# A nanobody against the UPF0235 protein KDB31_10990

The target is UPF0235 protein KDB31_10990 from Acidimicrobiales, possibly one domain of it: MSEAVWAQQTDRGWVLRIRVQPSAGRSKVVGEHGGALKVRVAAPANEGKANAELVRFLAKTLGVSRGSVELVSGERSRDKAVAVQCDADAIQGLASDLRGR

The starting binder is a nanobody (VHH): QVQLVESGGGLVQAGGSLRLSCAASGSTFSSYNMGWYRQAPGKERELVAAIIKIGDITYYADSVKGRFTISRDNAKNTVYLQMNSLKPEDTAVYYCAARPSSTSEYYWGQGTQVTVSS

A model of the two together, with the target as the first chain:
Amino acid sequence: MSEAVWAQQTDRGWVLRIRVQPSAGRSKVVGEHGGALKVRVAAPANEGKANAELVRFLAKTLGVSRGSVELVSGERSRDKAVAVQCDADAIQGLASDLRGR
Amino acid sequence: QVQLVESGGGLVQAGGSLRLSCAASGSTFSSYNMGWYRQAPGKERELVAAIIKIGDITYYADSVKGRFTISRDNAKNTVYLQMNSLKPEDTAVYYCAARPSSTSEYYWGQGTQVTVSS
Repeated sequence: MSEAVWAQQTDRGWVLRIRVQPSAGRSKVVGEHGGALKVRVAAPANEGKANAELVRFLAKTLGVSRGSVELVSGERSRDKAVAVQCDADAIQGLASDLRGR
Repeated sequence: QVQLVESGGGLVQAGGSLRLSCAASGSTFSSYNMGWYRQAPGKERELVAAIIKIGDITYYADSVKGRFTISRDNAKNTVYLQMNSLKPEDTAVYYCAARPSSTSEYYWGQGTQVTVSS
């Protein structure tokens, strides 16, 4: 069946393709776009704060500790790769929620 | 602080293989995110492959997926990039990179030249 195109399973965890959208409001998963998970991040001008908020938000969304989430690439880009140690059920649950909206 | 020294670059014909090594010295190797970047003349440096401290999760750029393999040997404080089925487009200086977290600046090696002839 269809798998989340934004999440690649590896031997040891997941790599997520993330497109970050600046927001004045709260951080939120907005949808899927162009092979990426589109995430609205409360977007301060400081790139370090935006990256830290993304990591915190993804950990909360997937139900894992912050230590289970690491930014792989895209530190200064809206297109980011993020590594996560989580169960496939967490990924599949998020994907199902997005498609059932 | 970490010091990184790459080796294994050289000239190879298209379709050939090379194995790059990056020896790390200094503090705790296994608690670093490690990666290989490359830069061709006139182009920006790009991430080729990474091996992440959490679970040794690996990542590959689409252009190298299936041809390149990153691995690490914590006993030798060394990260490797096995490059198979090399193409002229892979010609670049390859840099080893390390950082303790995604919010830290990278430590960089000096780079090693890889040249793939057609």

The site lies across the target's β-strands. Binder CDR2 covers target E70, V72 and A83 and reaches the loop at target R12. CDR1 also meets E70, CDR3 runs past target L71 to E75, and the framework touches target Q8 and R17. Numbering is sequential along each chain, not by an antibody scheme, and every swap is in the binder.

All structures and effects here come from computational prediction and evaluation of the interface, not from measurement.

## The CDR2 turn

The first candidate is G55N, at a glycine that only grazes target R12 and Q85. It is predicted to bind more tightly and becomes the current lead. N55 hydrogen-bonds with R12, involving the backbones of both residues. That anchoring probably outweighs binder I54 slipping off target A83 and V84.

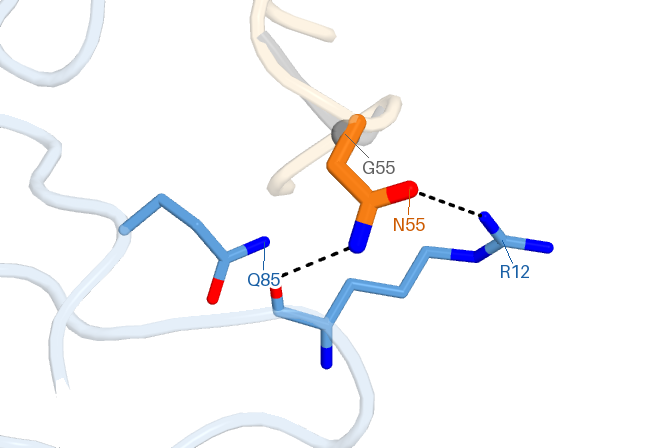
G55N beside target R12 and Q85, with the old side chain in gray, the new one in orange and target residues in blue. Each close-up shows one of several predicted models, with close polar atoms joined by dashes; the text follows the consensus of the predictions, so the two can differ.

Next door, I54L changes a residue resting on target S68, V69 and E70. The binding outlook is likely negative. Leucine keeps S68 but shifts toward target V84 and Q85, while binder Y59 loses target V15. Moving the branch point outward may suit this spot less well.

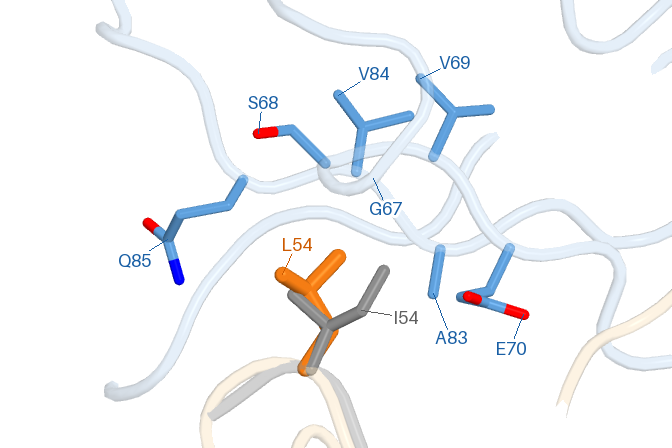
I54L with target S68, V69, E70, V84 and Q85.

I57E replaces an isoleucine lying against target R12, G13 and A83. The variant is expected to lose much of its affinity, and no reliable bound arrangement emerges. Despite the nearby arginine, this seems to be a snug, largely nonpolar seat where a carboxylate would be costly to bury.

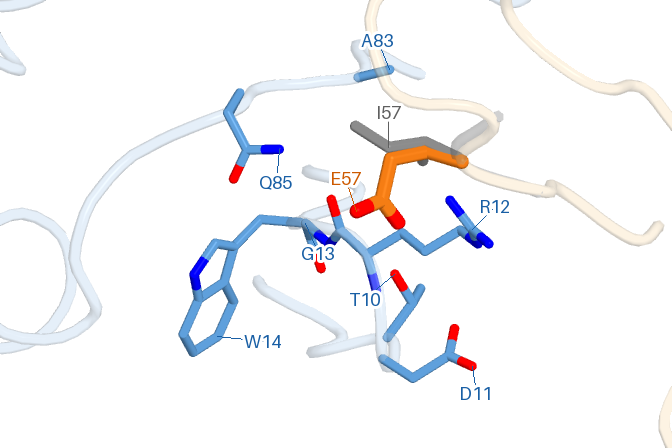
I57E superposed on the current lead's pose, near target R12, G13 and A83.

## Along target E70 to E75

K53T shortens a lysine that leans on target E70. Predicted affinity holds, and the lead is unchanged. Threonine hardly reaches E70, binder L47 leaves target S73, and binder Y106 settles against target E75. The lysine appears to contribute little.

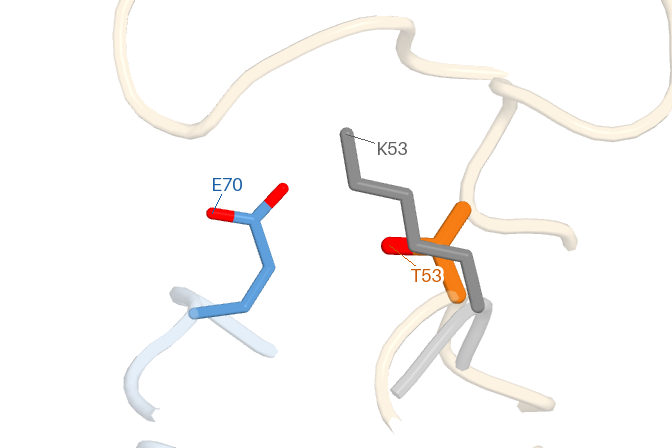
K53T beside target E70.

In CDR3, R99D replaces an arginine that forms a salt bridge with target E75 and a hydrogen bond to the backbone of target L71. The model has it binding more loosely. Aspartate makes no lasting contact, presumably being both too short and of the same charge as E75.

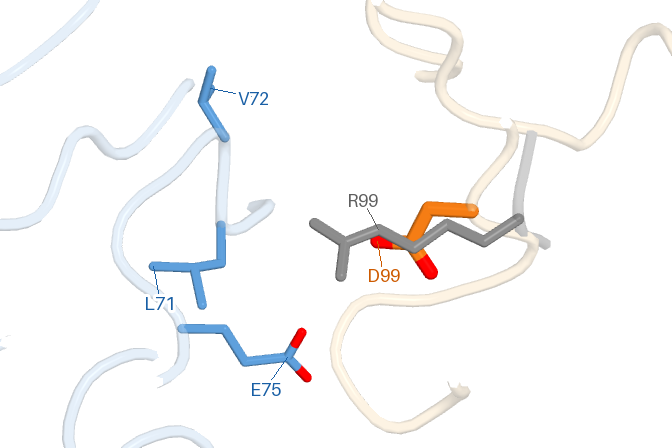
R99D with target L71, V72 and E75.

I54L/R99K changes that arginine together with the isoleucine on target S68, V69 and E70. The forecast for binding is unfavorable. Lysine keeps the E75 salt bridge but not the L71 bond, leucine again reaches target V84 and Q85, and binder S102 loses its backbone bond to E70. Since I54L is already a setback alone, the lysine's share is unclear.

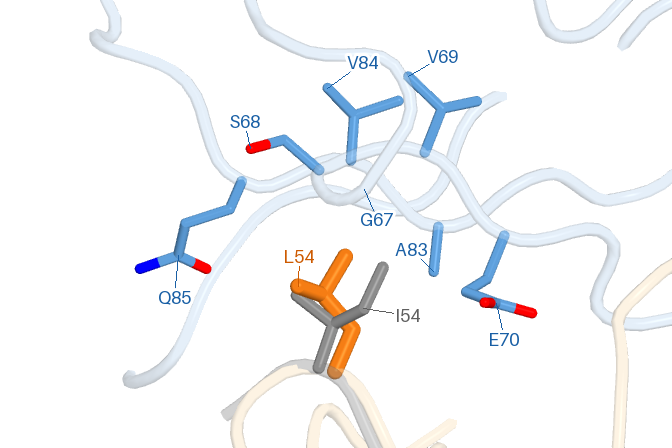
The I54L swap of I54L/R99K, with target S68, V69, E70, V84 and Q85.

## The flanks at target R12 and E75

I57L/Y106R alters both ends of the site, where I57 sits on target R12, G13 and A83 and Y106 hydrogen-bonds to target E75. This variant suffers a large predicted loss of affinity. Locally it looks fine: leucine keeps those neighbors and adds target V15, and arginine pairs with E75. But binder I52 leaves A83, D56 stops packing on R12, and R99 loses its bond to target L71. The interface may be subtly displaced, though by which swap we cannot tell.

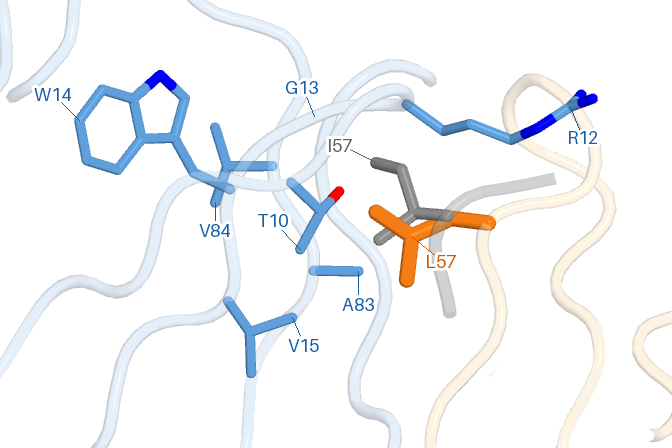
The I57L swap of I57L/Y106R, with target R12, G13, V15 and A83.

N55E exchanges the asparagine hydrogen-bonded to target R12. As a result, computed affinity falls steeply. Glutamate rests on target Q85 and forms no salt bridge with R12. The hydrogen bonds vanish and binder D56 loses its packing on R12, although binder I54 regains target A83. This turn probably depends on backbone geometry that asparagine, like glycine, adopts more readily than glutamate.

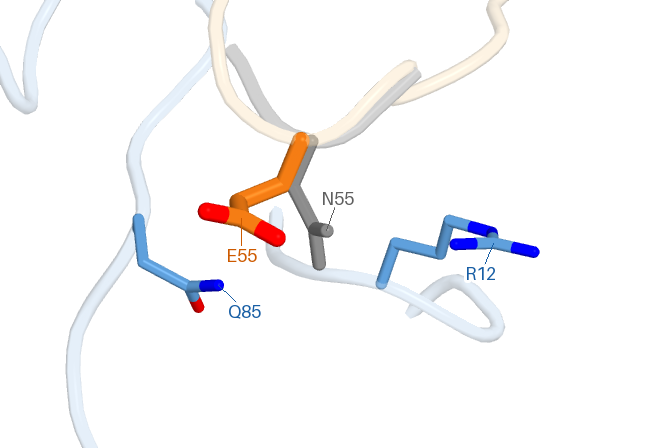
N55E between target R12 and Q85.

## The middle of the site

S102T adds a methyl group to a serine that hydrogen-bonds to target E70 through backbone and side chain and touches target L71. It is predicted to bind much like the current lead, which stays. Threonine retains the E70 bonds, adds one to the L71 backbone, and reaches N51 and V55 on the target's helix. These extra contacts do not explain the flat result.

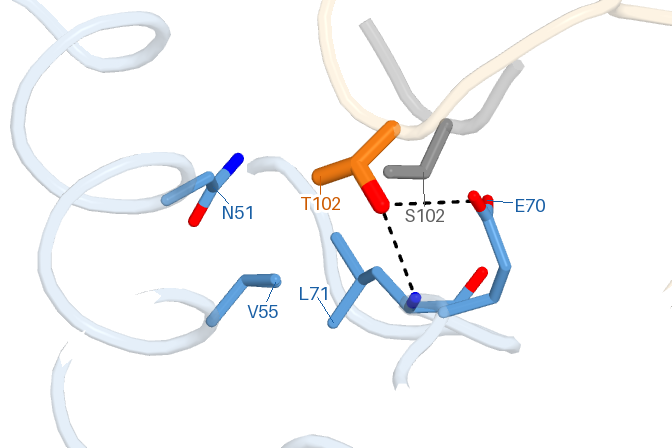
S102T with target N51, V55, E70 and L71.

I52G removes the side chain covering target E70, V72 and A83. The predicted effect on binding is strongly negative, and the complex can no longer be modelled with confidence. Glycine would leave a hollow over the central hydrophobic patch and may also slacken CDR2.

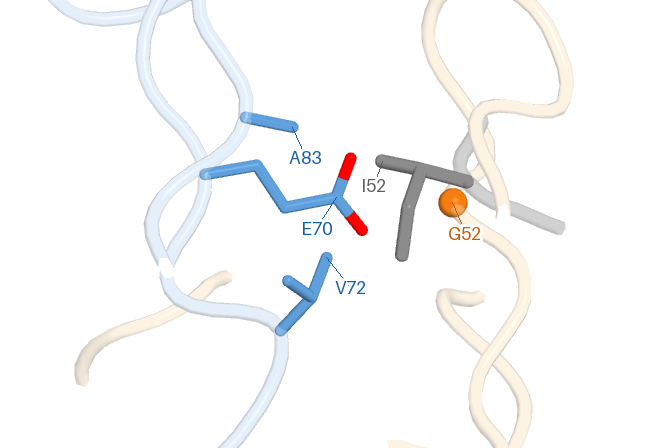
I52G over target E70, V72 and A83.

N33R/K53P changes two neighbors of target E70, the asparagine that hydrogen-bonds to it and the lysine that leans on it. The variant is computed to bind far more weakly. Arginine goes to target V72 and its backbone, proline holds no contact, and binder S102 lets go of E70 and L71. Losing this grip on E70 is a plausible cause, but proline could also distort CDR2.

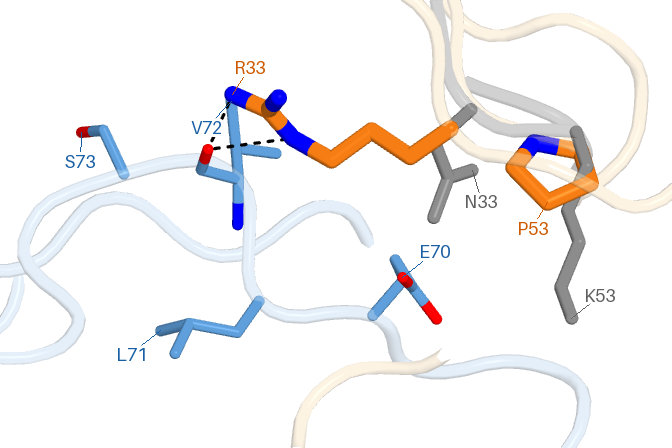
N33R/K53P along target E70, L71, V72 and S73.

N33Y/N55Q enlarges the asparagines that hydrogen-bond to target E70 and R12, respectively. Expected affinity drops sharply, with no trustworthy docked structure to inspect. Tyrosine may crowd E70, or glutamine may fail in the turn as glutamate seems to.

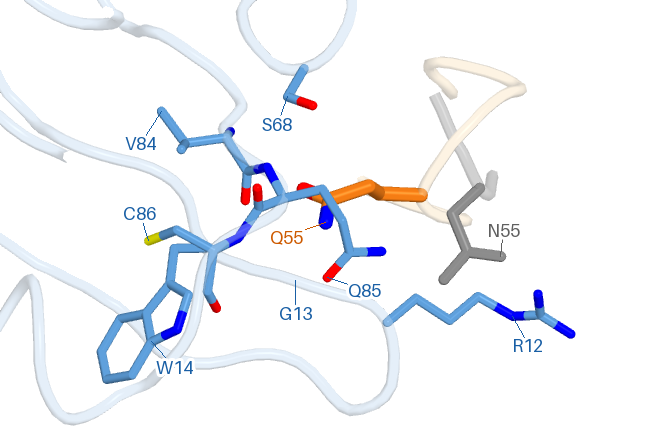
The N55Q swap of N33Y/N55Q superposed on the current lead's pose, near target R12, G13 and Q85.

I52M/I54V changes the isoleucine on target E70, V72 and A83 and the one on target S68, V69 and E70. The pair is predicted to bind more tightly and becomes the current lead, retaining N55. Methionine covers V72 and A83, valine keeps S68 and E70, and binder I57 gains target V84, while binder L47 and Y59 lose target S73 and V15, respectively. A flexible chain beside a smaller branched one may let CDR2 seat better, but neither swap is tested alone.

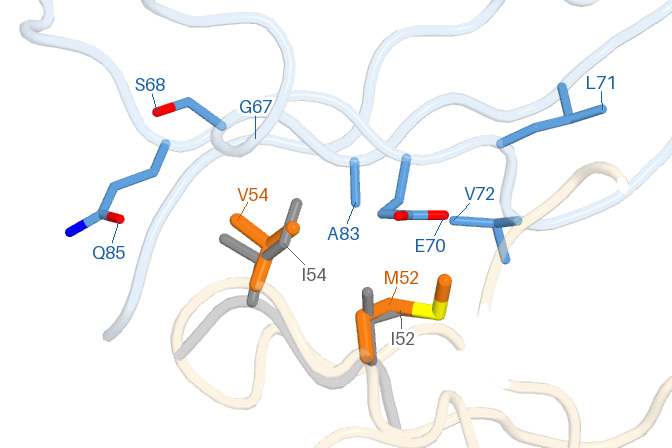
I52M/I54V with target S68, E70, V72 and A83.

## CDR3 and its partners across the interface

I57W/R99K replaces the isoleucine now on target R12, G13, A83 and V84, and the arginine paired with target E75. The modelled outlook for binding is very poor, and no convincing pose is found. Lysine at 99 is compatible with a bound pose in I54L/R99K, so suspicion falls on the bulky tryptophan, without proof.

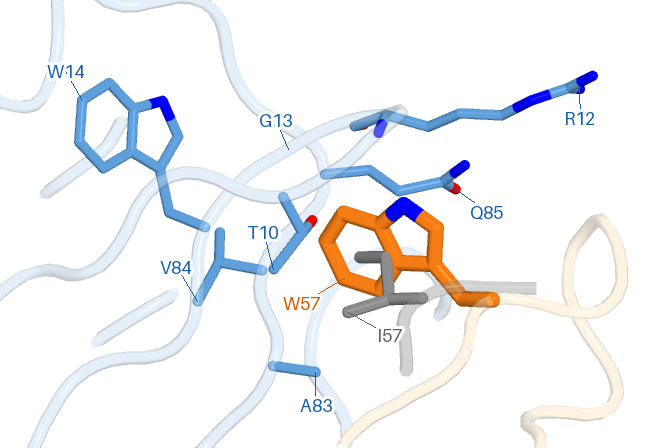
The I57W swap of I57W/R99K, with target R12, G13, A83 and V84.

N33I/R99K changes the asparagine hydrogen-bonded to target E70 and the arginine bridging to target E75. This variant loses predicted affinity. Isoleucine merely packs on E70, while lysine keeps the salt bridge. E70 gains contact with binder M52 and bonds to the backbones of binder K53 and V54, but loses that of S102. The rearrangement may be a poor trade, and either swap could drive it.

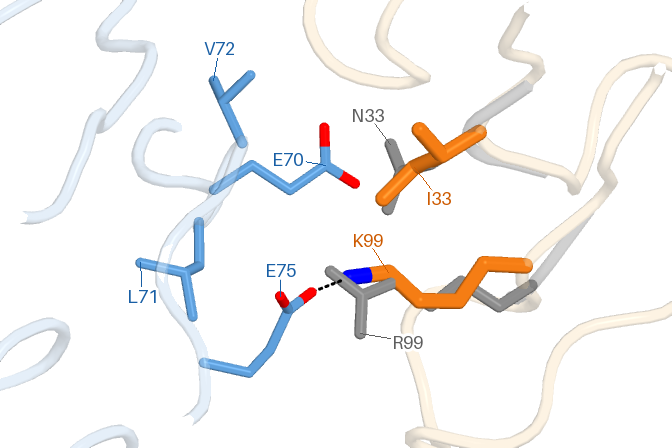
N33I/R99K with target E70, L71, V72 and E75.

Y106Q replaces the tyrosine that hydrogen-bonds to target E75. Computed affinity stays about level, so the lead stands. Glutamine only brushes E75, suggesting that this hydrogen bond is dispensable while binder R99 serves the same carboxylate.

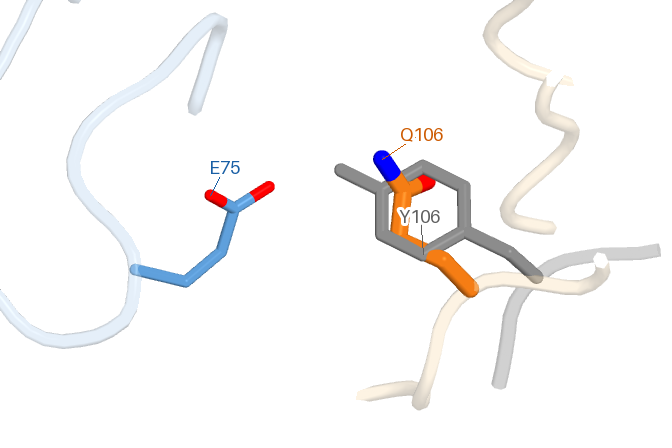
Y106Q beside target E75.

S102Y puts a ring on the residue that touches target L71 and bonds through its backbone to target E70. It is predicted to bind more tightly and becomes the current lead. Tyrosine keeps the backbone bond and packs against target N51, V55, E70 and L71. Binder M52 gains contact with E70, while K53, salt bridge included, and V54 lose theirs. Threonine reaches the same residues without benefit, so the gain probably comes from the ring filling the space between helix and strand more fully.

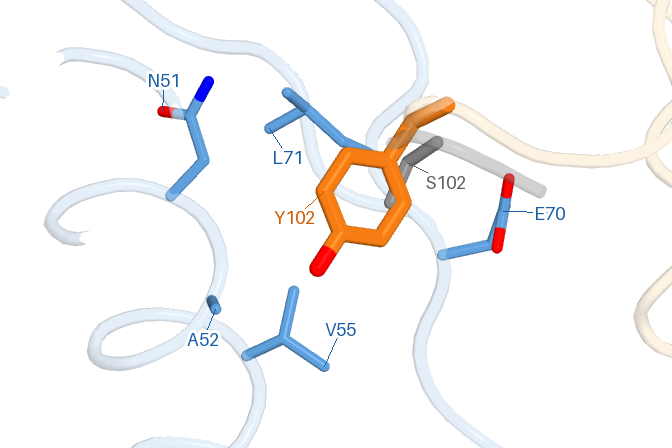
S102Y with target N51, A52, V55, E70 and L71.

## The complex as a whole

The best design is I52M/I54V/G55N/S102Y, with a confidently modelled interface and predicted binding far better than the start: QVQLVESGGGLVQAGGSLRLSCAASGSTFSSYNMGWYRQAPGKERELVAAIMKVNDITYYADSVKGRFTISRDNAKNTVYLQMNSLKPEDTAVYYCAARPSYTSEYYWGQGTQVTVSS

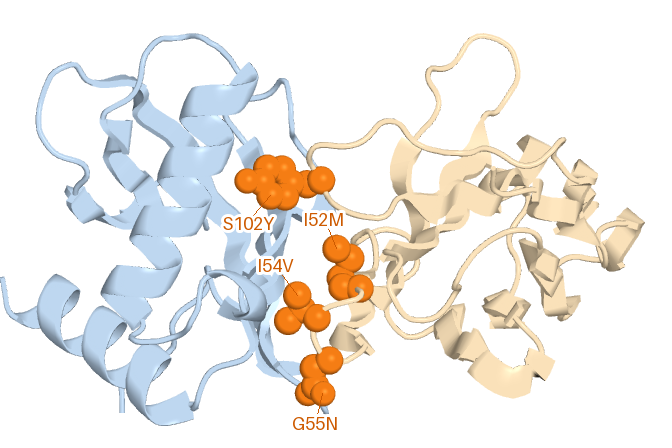
The whole final complex, with the target in pale blue, the binder in pale orange and the side chains that differ from the start as orange spheres.

The predictions favor a binder that covers target V72 and A83 with a substantial hydrophobic side chain at 52, ideally methionine paired with valine at 54. They favor asparagine at binder 55 to hold the R12 loop, isoleucine at 57 against target G13 and A83, and tyrosine at 102 between the target's helix and L71. Target E70 is best served by binder N33 and the backbone of 102, and target E75 by arginine at 99. Binder Y59 on target V72 and A81, D62 on R17 and K65 on Q8 persist but are untested, while 53 tolerates threonine and 106 glutamine.

The predictions disfavor glycine at binder 52, leucine at 54, and acids at 55, 57 or 99, even with a target arginine close to the CDR2 turn. Other replacements at 33, 55, 57 and 99, proline at 53 and arginine at 106 appear only in unfavorable pairs, so they warrant caution without being individually ruled out.